# Designing an antibody against the IGSF5 V-type domain

This site posed a problem of mixed chemistry: exposed methionine, valine and isoleucine side chains lay among polar loops bearing both acidic and basic groups. A binder had to cover the greasy surface without leaving buried charges and hydrogen-bonding groups unpaired. The target was the Ig-like V-type domain of human immunoglobulin superfamily member 5 (IGSF5), and the binder was an antibody Fv.

Target sequence: NEVIEGPQNARVLKGSQARFNCTVSQGWKLIMWALSDMVVLSVRPMEPIITNDRFTSQRYDQGGNFTSEMIIHNVEPSDSGNIRCSLQNSRLHGSAYLTVQ

Starting antibody: VH: QVQLVQSGAEVKKPGASVKVSCKASGYTFTDYSIHWVRQAPGQGLEWMGYIVRYTGIAKYAQNFQDRVTMTRDTSISTAYMELSRLRSDDTAVYYCARLEGSDTFDGFAYWGQGTTVTVSS VL: DIVMSQSPSSLSASVGDRVTITCKSSQSELYSEVISNTLAWYQQKPGKSPKLLIYWASTRASGVPDRFSGSGSGTDFTLTISSLQPEDFATYYCQQQINKVTFGQGTKLEIK

Predicted structure:
């Protein structure tokens, strides 16, 4: 139940998509995706919990490891900031930076 | 030794603007977002928005979006909140606050001392 | 709009009493784990800034006495003070942080 590989920095154009991956080990119960330190998307093993039109997710299972992909649609310059994926009740996390130009 | 020290009390007339400052010390200023929270007399806490760490981009609570501007000056480790077109119901104590960690939703551990803004005719 | 509903709005209690304050999120039960991972409690005395007591629903902040404890499940959360001290008479607020910061309306704890 740890973040094995966090998201990577991204530079994207206004109006396009930004995509971020987070790979976690077995036994996880909740992945929280944060943009600028606010939770914008959460994922349970079976389904996403917090989703709106601009924040969606995809999932990839890999032999006991789980990869969550957060997709931010129609990005704006004000979306620029810190991206985090974190697990329930943990200060351990993966971090990246989104730059929208 | 984290400190947030705010500017002094203000008395304003309806229609005016007020700009409150929050000077940070004891940490790397751009590593943490600064949030603004107000409290009208006898009322609860009301979140107004925040300045995102690193970028300095402001994000506002919906009911303040057309009247509030949040900025910062990283050279003097100071955040600012300006509220325009003041009304009497904007009379409140205004606080700046910072999370314990930069990244973990672990609550506002550090608060400024508060700035009283009084809006009266 | 998401609300955090605290109860009671006020209560009177004596030094030594056990006190429980509740906070309910208007979010769906589907969000119960996210609520708990962003749920904090604050103490505020007149004329002073709020003081963080609990975060992640049940984790005590540094320097907070162990008579303060937090718990909860689903959308319902509680702050318990196991044996009131004179310095505990204050107003208490809950807070969640999902997309935005939302505070409860407060619970005023007064000396009986």
């Amino acid at each position: 139940n740890e973040v094995i590989e966090g998201p990577q920095n991204a530079r994207v154009l206004k109006g396009s998509q930004a995509r971020f991956n987070c790979t976690v080990s077995q036994g996880w119960k909740l992945i929280m995706w944060a943009l600028s330190d606010m939770v914008v998307l959460s994922v349970r093993p079976m389904e996403p919990i917090i989703t709106n039109d601009r924040f969606t997710s995809q999932r990839y299972d890999q032999g006991g490891n789980f990869t969550s992909e957060m997709i931010i649609h129609n990005v704006e310059p004000s979306d620029s900031g810190n991206i985090r994926c974190s697990l329930q009740n943990s200060r351990l996390h993966g971090s990246a930076y989104l730059t929208v130009q | 030794q984290v400190q947030l020290v705010q500017s002094g009390a203000e008395v304003k007339k309806p229609g005016a603007s007020v700009k409150v400052s929050c000077k940070a010390s004891g940490y790397t200023f751009t590593d943490y977002s600064i949030h603004w929270v107000r409290q009208a007399p006898g009322q609860g806490l009301e979140w107004m928005g925040y300045i995102v760490r690193y970028t300095g981009i402001a994000k506002y609570a919906q009911n303040f979006q057309d009247r509030v501007t949040m900025t910062r000056d990283t050279s003097i480790s100071t955040a600012y909140m300006e509220l325009s077109r003041l009304r009497s119901d904007d009379t409140a104590v205004y606080y700046c606050a910072r999370l314990e960690g930069s990244d973990t939703f672990d609550g506002f551990a550090y608060w400024g001392q508060g700035t009283t803004v009084t809006v009266s005719s | 709009d998401i609300v955090m509903s605290q109860s009671p709005s006020s209560l009177s209690a004596s030094v030594g009493d056990r006190v429980t304050i509740t906070c309910k999120s208007s979010q769906s039960e589907l969000y119960s784990e996210v609520i708990s991972n962003t749920l904090a409690w604050y103490q505020q005395k007149p004329g002073k800034s709020p003081k963080l007591l609990i975060y992640w629903a049940s984790t005590r902040a540094s320097g907070v006495p162990d008579r303060f404890s937090g718990s909860g499940s689903g959308t319902d959360f509680t702050l318990t003070i196991s044996s009131l001290q004179p310095e505990d008479f204050a107003t208490y607020y809950c807070q969640q942080q999902i997309n935005k910061v939302t505070f409860g309306q407060g619970t005023k704890l007064e000396i009986k």

However plausible they look, all structures and binding effects here were computed, not measured. HC and LC mark the antibody's heavy and light chains, and numbering is sequential along each chain. Each mutant was made from the running best, initially the starting antibody, and compared with it.

## 1. HC R53T and LC E29Q

HC R53T with LC E29Q was predicted to diminish binding greatly, and no reliable complex emerged. HC Arg53 had formed a salt bridge with target Asp37, which a short, neutral threonine could not reproduce. LC Glu29 had made no lasting contact, so the arginine swap was the likelier cause.

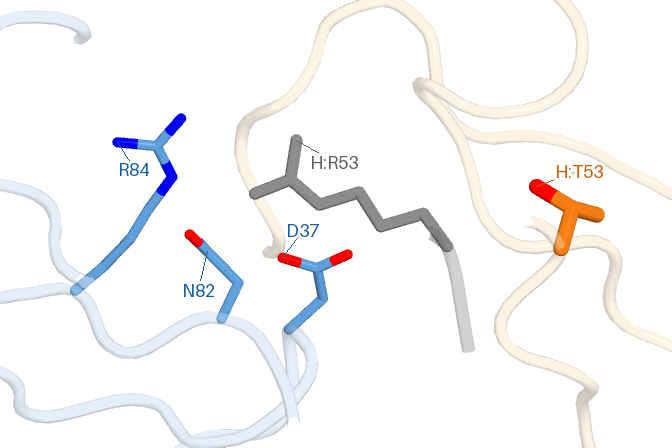
HC R53T overlaid on the earlier pose near target Asp37, Asn82 and Arg84, with the old side chain gray, the new orange and the target blue. Each close-up shows one of several predicted models, with close polar atoms joined by dashes; the description keeps to bonds found in a majority of the models.

## 2. HC Y50R, LC V34Y and LC Y55F

Predicted binding fell sharply with HC Y50R, LC V34Y and LC Y55F. HC Tyr50 had hydrogen-bonded to the target's Ser36 backbone, LC Tyr55 had bonded to target Arg91, and LC Val34 had rested against target Leu30 and Ile49. Lost hydroxyls, new charge or added bulk could each have mattered, but the mutant could not be placed with confidence.

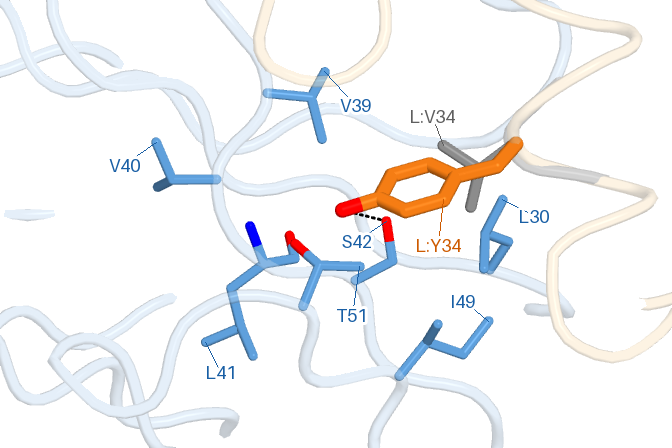
LC V34Y near target Leu30, Ser42 and Ile49.

## 3. HC R53K and LC Y31L

HC R53K and LC Y31L left predicted binding about level and were not kept. HC Lys53 preserved the salt bridge to target Asp37, suggesting that positive charge mattered more than arginine's shape. LC Leu31 covered target Ile49, as tyrosine had, and also reached target Thr51.

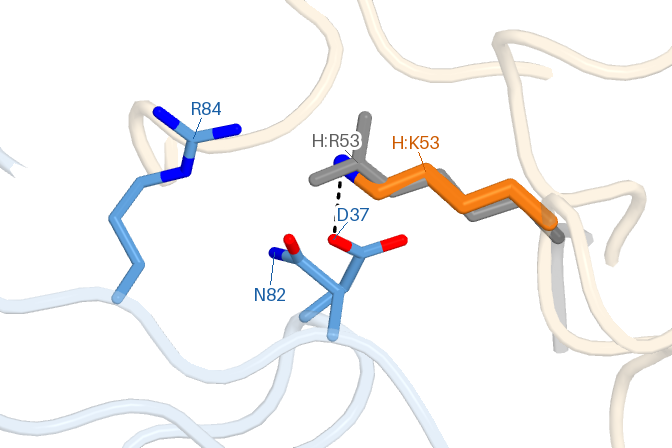
HC R53K beside target Asp37, Asn82 and Arg84.

## 4. HC R53E, LC V34F and LC Q97F

Together, HC R53E, LC V34F and LC Q97F were predicted to diminish binding severely, leaving no trustworthy pose. HC Glu53 would probably repel target Asp37. LC Gln97 had hydrogen-bonded to that aspartate's backbone, which a phenylalanine side chain cannot do, and LC Phe34 may have crowded target Leu30 and Ile49.

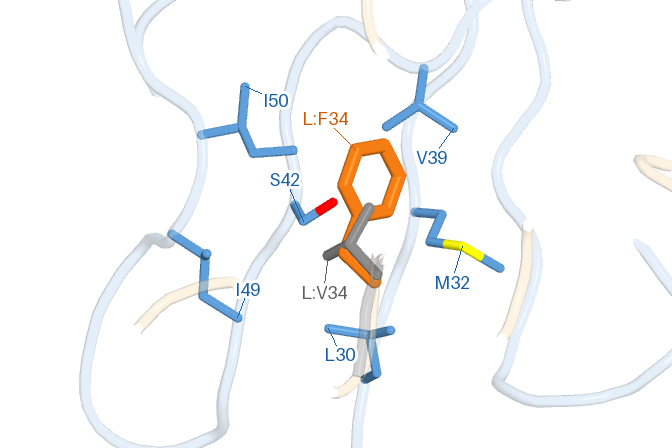
LC V34F overlaid on the earlier pose near target Leu30, Met32 and Ile49.

## 5. HC E100N and LC K100S

The mutant carrying HC E100N and LC K100S was predicted to boost binding and became the running best. HC Glu100 had grazed target Arg91, whereas asparagine made no lasting contact; LC position 100 brushed target Met38 before and after. Elsewhere, LC Ile98 gained packing against target Val39, while LC Leu30 and Glu33 lost their bonds to target Arg44. These contacts did not readily explain the gain.

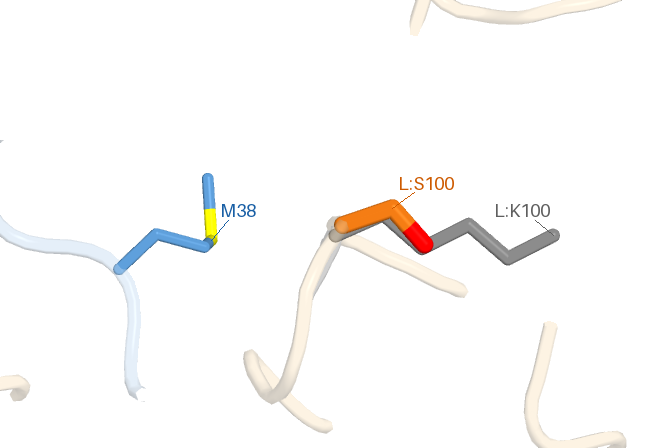
LC K100S beside target Met38.

## 6. HC I57D and HC F105W

HC I57D plus HC F105W was predicted to diminish binding. HC Ile57 had lain against target Ser78 and Ser80, and aspartate held neither. HC Trp105 retained phenylalanine's contacts with target Ala34 and Val39 but lost those with target Asp37, Met38 and Arg84. The larger ring thus reached less of the site, although either swap could have been responsible.

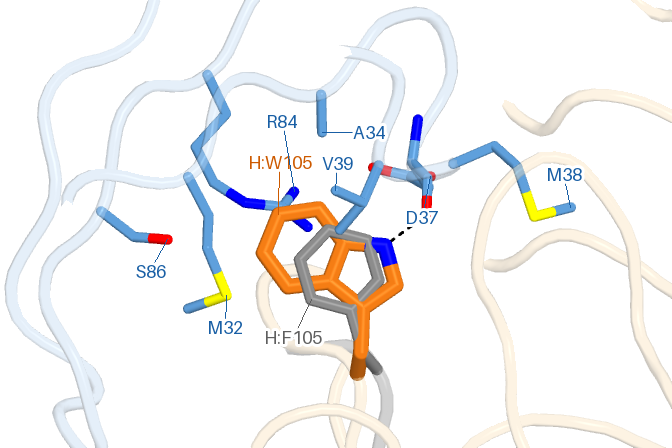
HC F105W among target Ala34, Asp37, Met38, Val39 and Arg84.

## 7. HC R53E and LC Q97E

A steep drop in predicted binding followed HC R53E and LC Q97E, with no dependable model of the complex. Both original residues had engaged target Asp37, one through its charge and one through its backbone. Surrounding that aspartate with glutamates probably replaced attraction with repulsion.

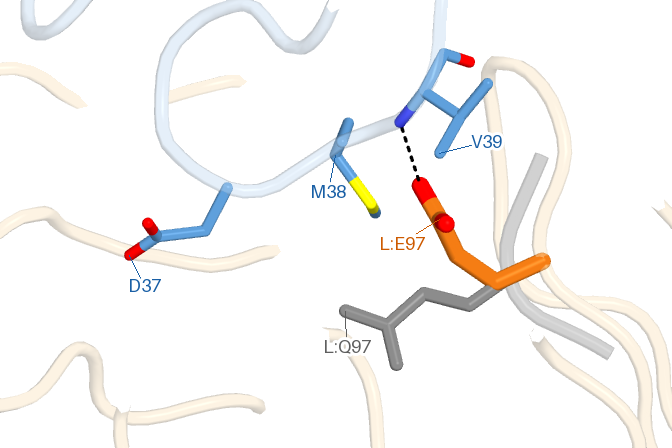
LC Q97E near target Asp37, Met38 and Val39.

## 8. HC Y50W, LC Q97Y and LC S100D

Combining HC Y50W, LC Q97Y and LC S100D was predicted to diminish binding greatly. HC Trp50 and LC Tyr97 still leaned on target Met38, but their predecessors' hydrogen bonds to the target backbone at Ser36 and Asp37 were gone. LC Asp100, like serine, only skimmed target Met38. Aromatic packing apparently could not replace those polar links.

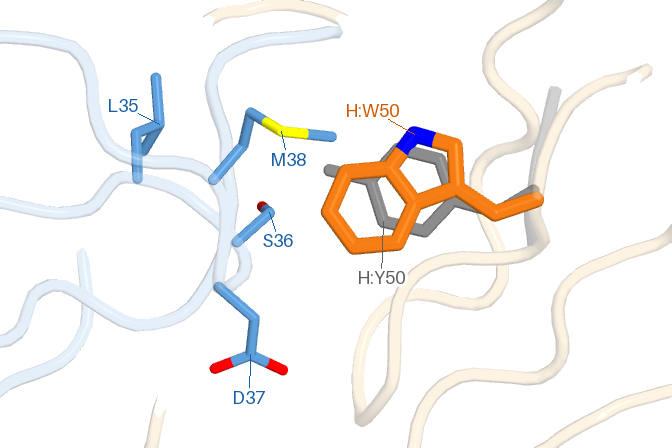
HC Y50W beside target Ser36, Asp37 and Met38.

## 9. HC T55I and LC Y31F

Predicted binding hardly moved with HC T55I and LC Y31F, and neither was retained. HC Ile55 sat more firmly against target Ser80 than threonine had, though HC Ile57 lost contact with target Ser78. LC Phe31 still covered target Ile49 and Thr51 but gave up the hydrogen bond to the target's Ile50 backbone, suggesting that this hydroxyl was dispensable.

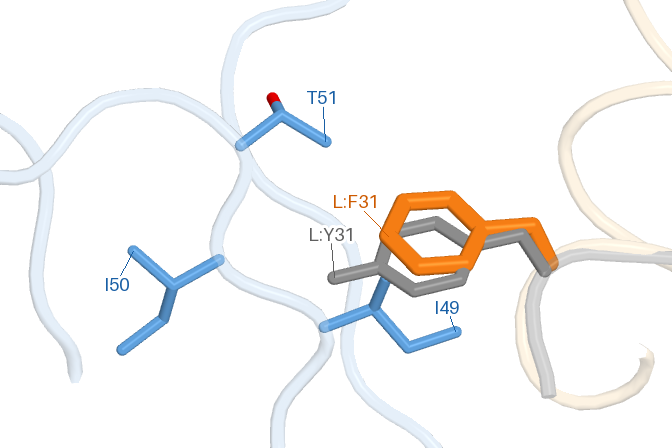
LC Y31F against target Ile49, Ile50 and Thr51.

## 10. LC Y31I, LC N99Q and LC S100V

The LC swaps Y31I, N99Q and S100V made little difference to predicted binding, so the running best stood. LC Ile31 kept only a glancing contact with target Ile49, and LC Val100 stayed at the edge of target Met38. LC Gln99 lost a bond to the target's Thr51 side chain but preserved those to the backbone of Val39 and Thr51. New contacts elsewhere, including a salt bridge from LC Glu33 to target Arg44, may have compensated.

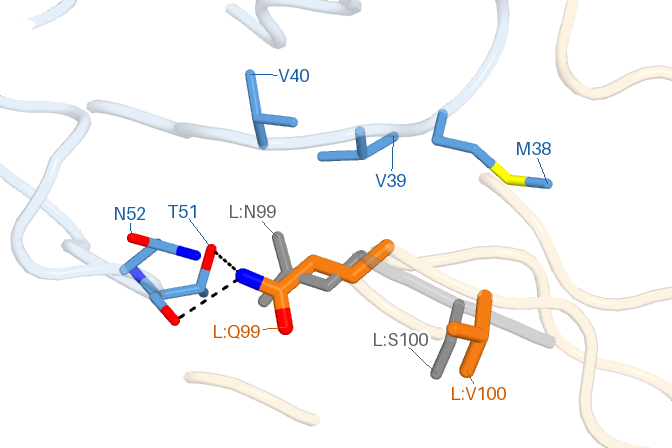
LC N99Q and S100V near target Met38, Val39 and Thr51.

## 11. HC T55N, HC D106E and LC N37S

HC T55N, HC D106E and LC N37S were together predicted to boost binding, and all were carried forward. Where threonine had made only faint contact, HC Asn55 hydrogen-bonded to the target's Ser80 backbone and Tyr97. HC Asp106 had lacked a steady partner in the running best, whereas glutamate formed a salt bridge with target Arg91, plausibly through its longer reach. LC Ser37 stayed against target Met32 and exchanged packing for a hydrogen bond at target Gln88. No single swap could claim the gain.

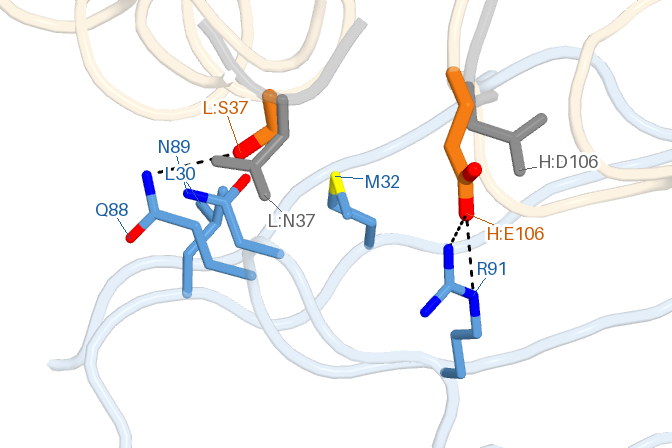
LC N37S and HC D106E with target Met32, Gln88 and Arg91.

## 12. HC Y50V, LC W56T and LC N99I

With HC Y50V, LC W56T and LC N99I, predicted binding diminished sharply. HC Val50 lost the bond to the target's Ser36 backbone, and LC Thr56 lost tryptophan's contact with target Asn89. LC Ile99 kept its backbone pairing with target Val39 but no longer hydrogen-bonded to target Thr51. The salt bridge from HC Arg53 to target Asp37 also vanished, suggesting that the disturbance had spread.

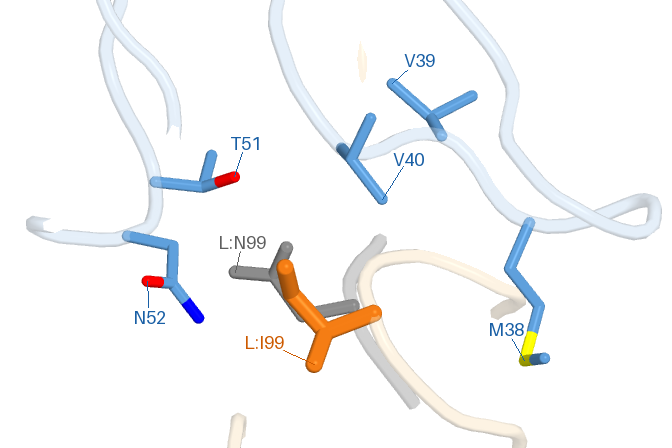
LC N99I alongside target Val39, Val40 and Thr51.

## 13. LC S37N and LC S100K

Restoring the starting light chain through LC S37N and S100K left predicted binding essentially unchanged, and the serines stayed. LC Asn37 hydrogen-bonded to the target's Asn89 backbone instead of its Gln88, while LC Lys100 remained peripheral to target Met38. By inference, the earlier gains owed more to the HC swaps.

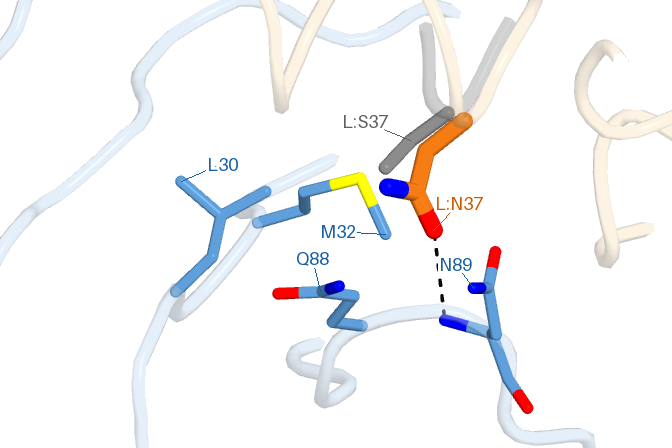
LC S37N near target Met32, Gln88 and Asn89.

## 14. HC Y50F and LC N99D

HC Y50F paired with LC N99D was predicted to diminish binding greatly. HC Phe50 still covered target Met38 but lacked the hydroxyl that had bonded to target Ser36, and HC Arg53 again lost its salt bridge. LC Asp99 lost the bond to the target's Thr51 backbone, perhaps because aspartate lacks asparagine's donor group. Near-identical shapes seemed insufficient without matching hydrogen bonds.

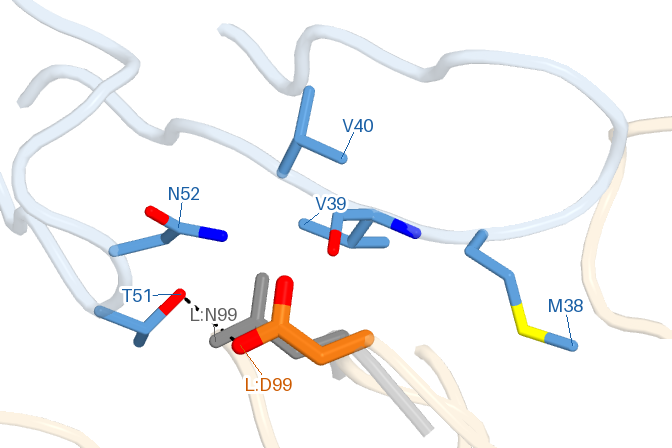
LC N99D beside target Val39, Thr51 and Asn52.

## 15. HC D103T and LC E33A

HC D103T and LC E33A were roughly neutral for predicted binding and were not adopted. They removed salt bridges to target Arg84 and Arg44, respectively, while backbone hydrogen bonds survived at both positions. HC Thr103 still lay against target Arg84 and no longer placed a negative charge near target Asp37, which may have offset the loss.

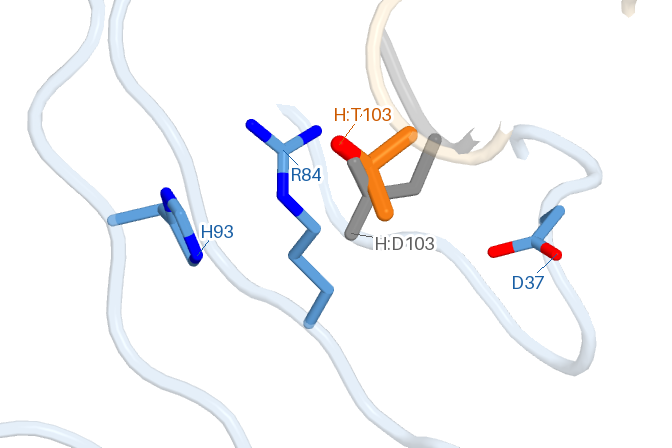
HC D103T among target Asp37, Arg84 and His93.

## 16. HC D103S and HC E106R

A large loss of binding was predicted for HC D103S with HC E106R. Unlike aspartate or threonine, HC Ser103 had no steady hold on target Arg84. HC Arg106 replaced the salt bridge to target Arg91 with a close pair of positive charges. Repulsion and lost packing may both have contributed.

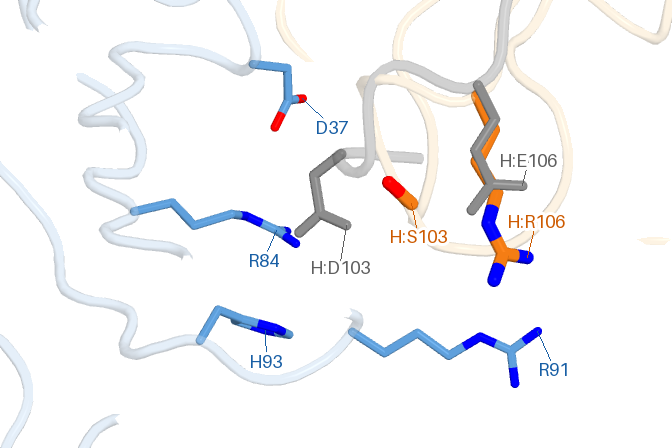
HC D103S and E106R near target Asp37, Arg84 and Arg91.

## 17. HC G101D, HC S102A and LC A57G

Predicted binding held steady with HC G101D, HC S102A and LC A57G, so the running best remained. HC position 101 and LC position 57 had no lasting target contact before or after, and HC Ala102, like serine, merely grazed target Asp37. Their marginal placement probably explained the tolerance.

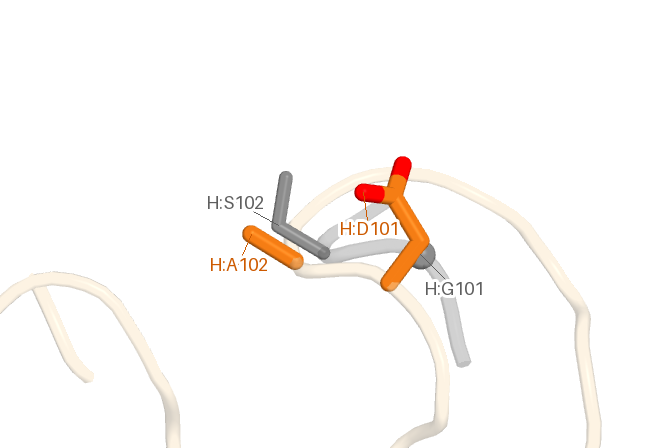
HC S102A and G101D, with no target residue close enough to draw.

## The overall best and what the target wants

Mutant 11 was the overall best, carrying HC T55N, E100N and D106E with LC N37S and K100S. It was predicted to bind far better than the starting antibody, although its modelled interface was only moderately certain.

Final antibody: VH: QVQLVQSGAEVKKPGASVKVSCKASGYTFTDYSIHWVRQAPGQGLEWMGYIVRYNGIAKYAQNFQDRVTMTRDTSISTAYMELSRLRSDDTAVYYCARLNGSDTFEGFAYWGQGTTVTVSS VL: DIVMSQSPSSLSASVGDRVTITCKSSQSELYSEVISSTLAWYQQKPGKSPKLLIYWASTRASGVPDRFSGSGSGTDFTLTISSLQPEDFATYYCQQQINSVTFGQGTKLEIK

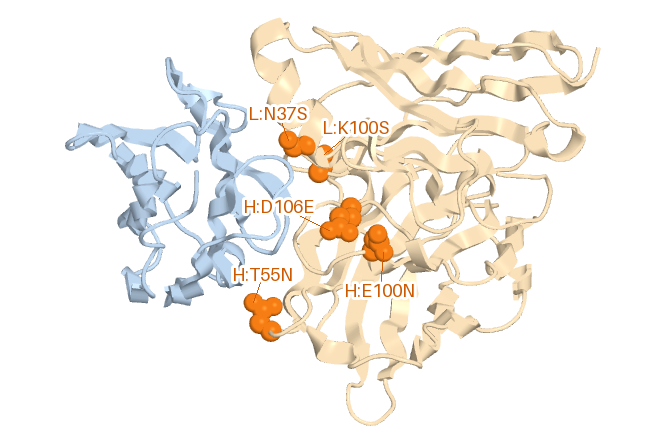
The whole final complex, with the target pale blue, the antibody pale orange and side chains that differ from the start as orange spheres.

The predictions favored a precise polar grip on the target's Ser36 to Val39 stretch: tyrosine at HC 50, arginine or lysine at HC 53, glutamine at LC 97 and an amide side chain at LC 99, with HC Phe105 supplying hydrophobic cover. Around this core, they favored asparagine at HC 55, glutamate at HC 106 facing target Arg91, and a residue at HC 103 able to rest against target Arg84. LC positions 31 and 33 appeared more forgiving.

Because swaps always came in groups, these preferences remained inferences. The modelled results argued against acids at HC 53 and LC 97, a positive charge facing target Arg91, and trading the core's hydrogen bonds to the target backbone for packing alone.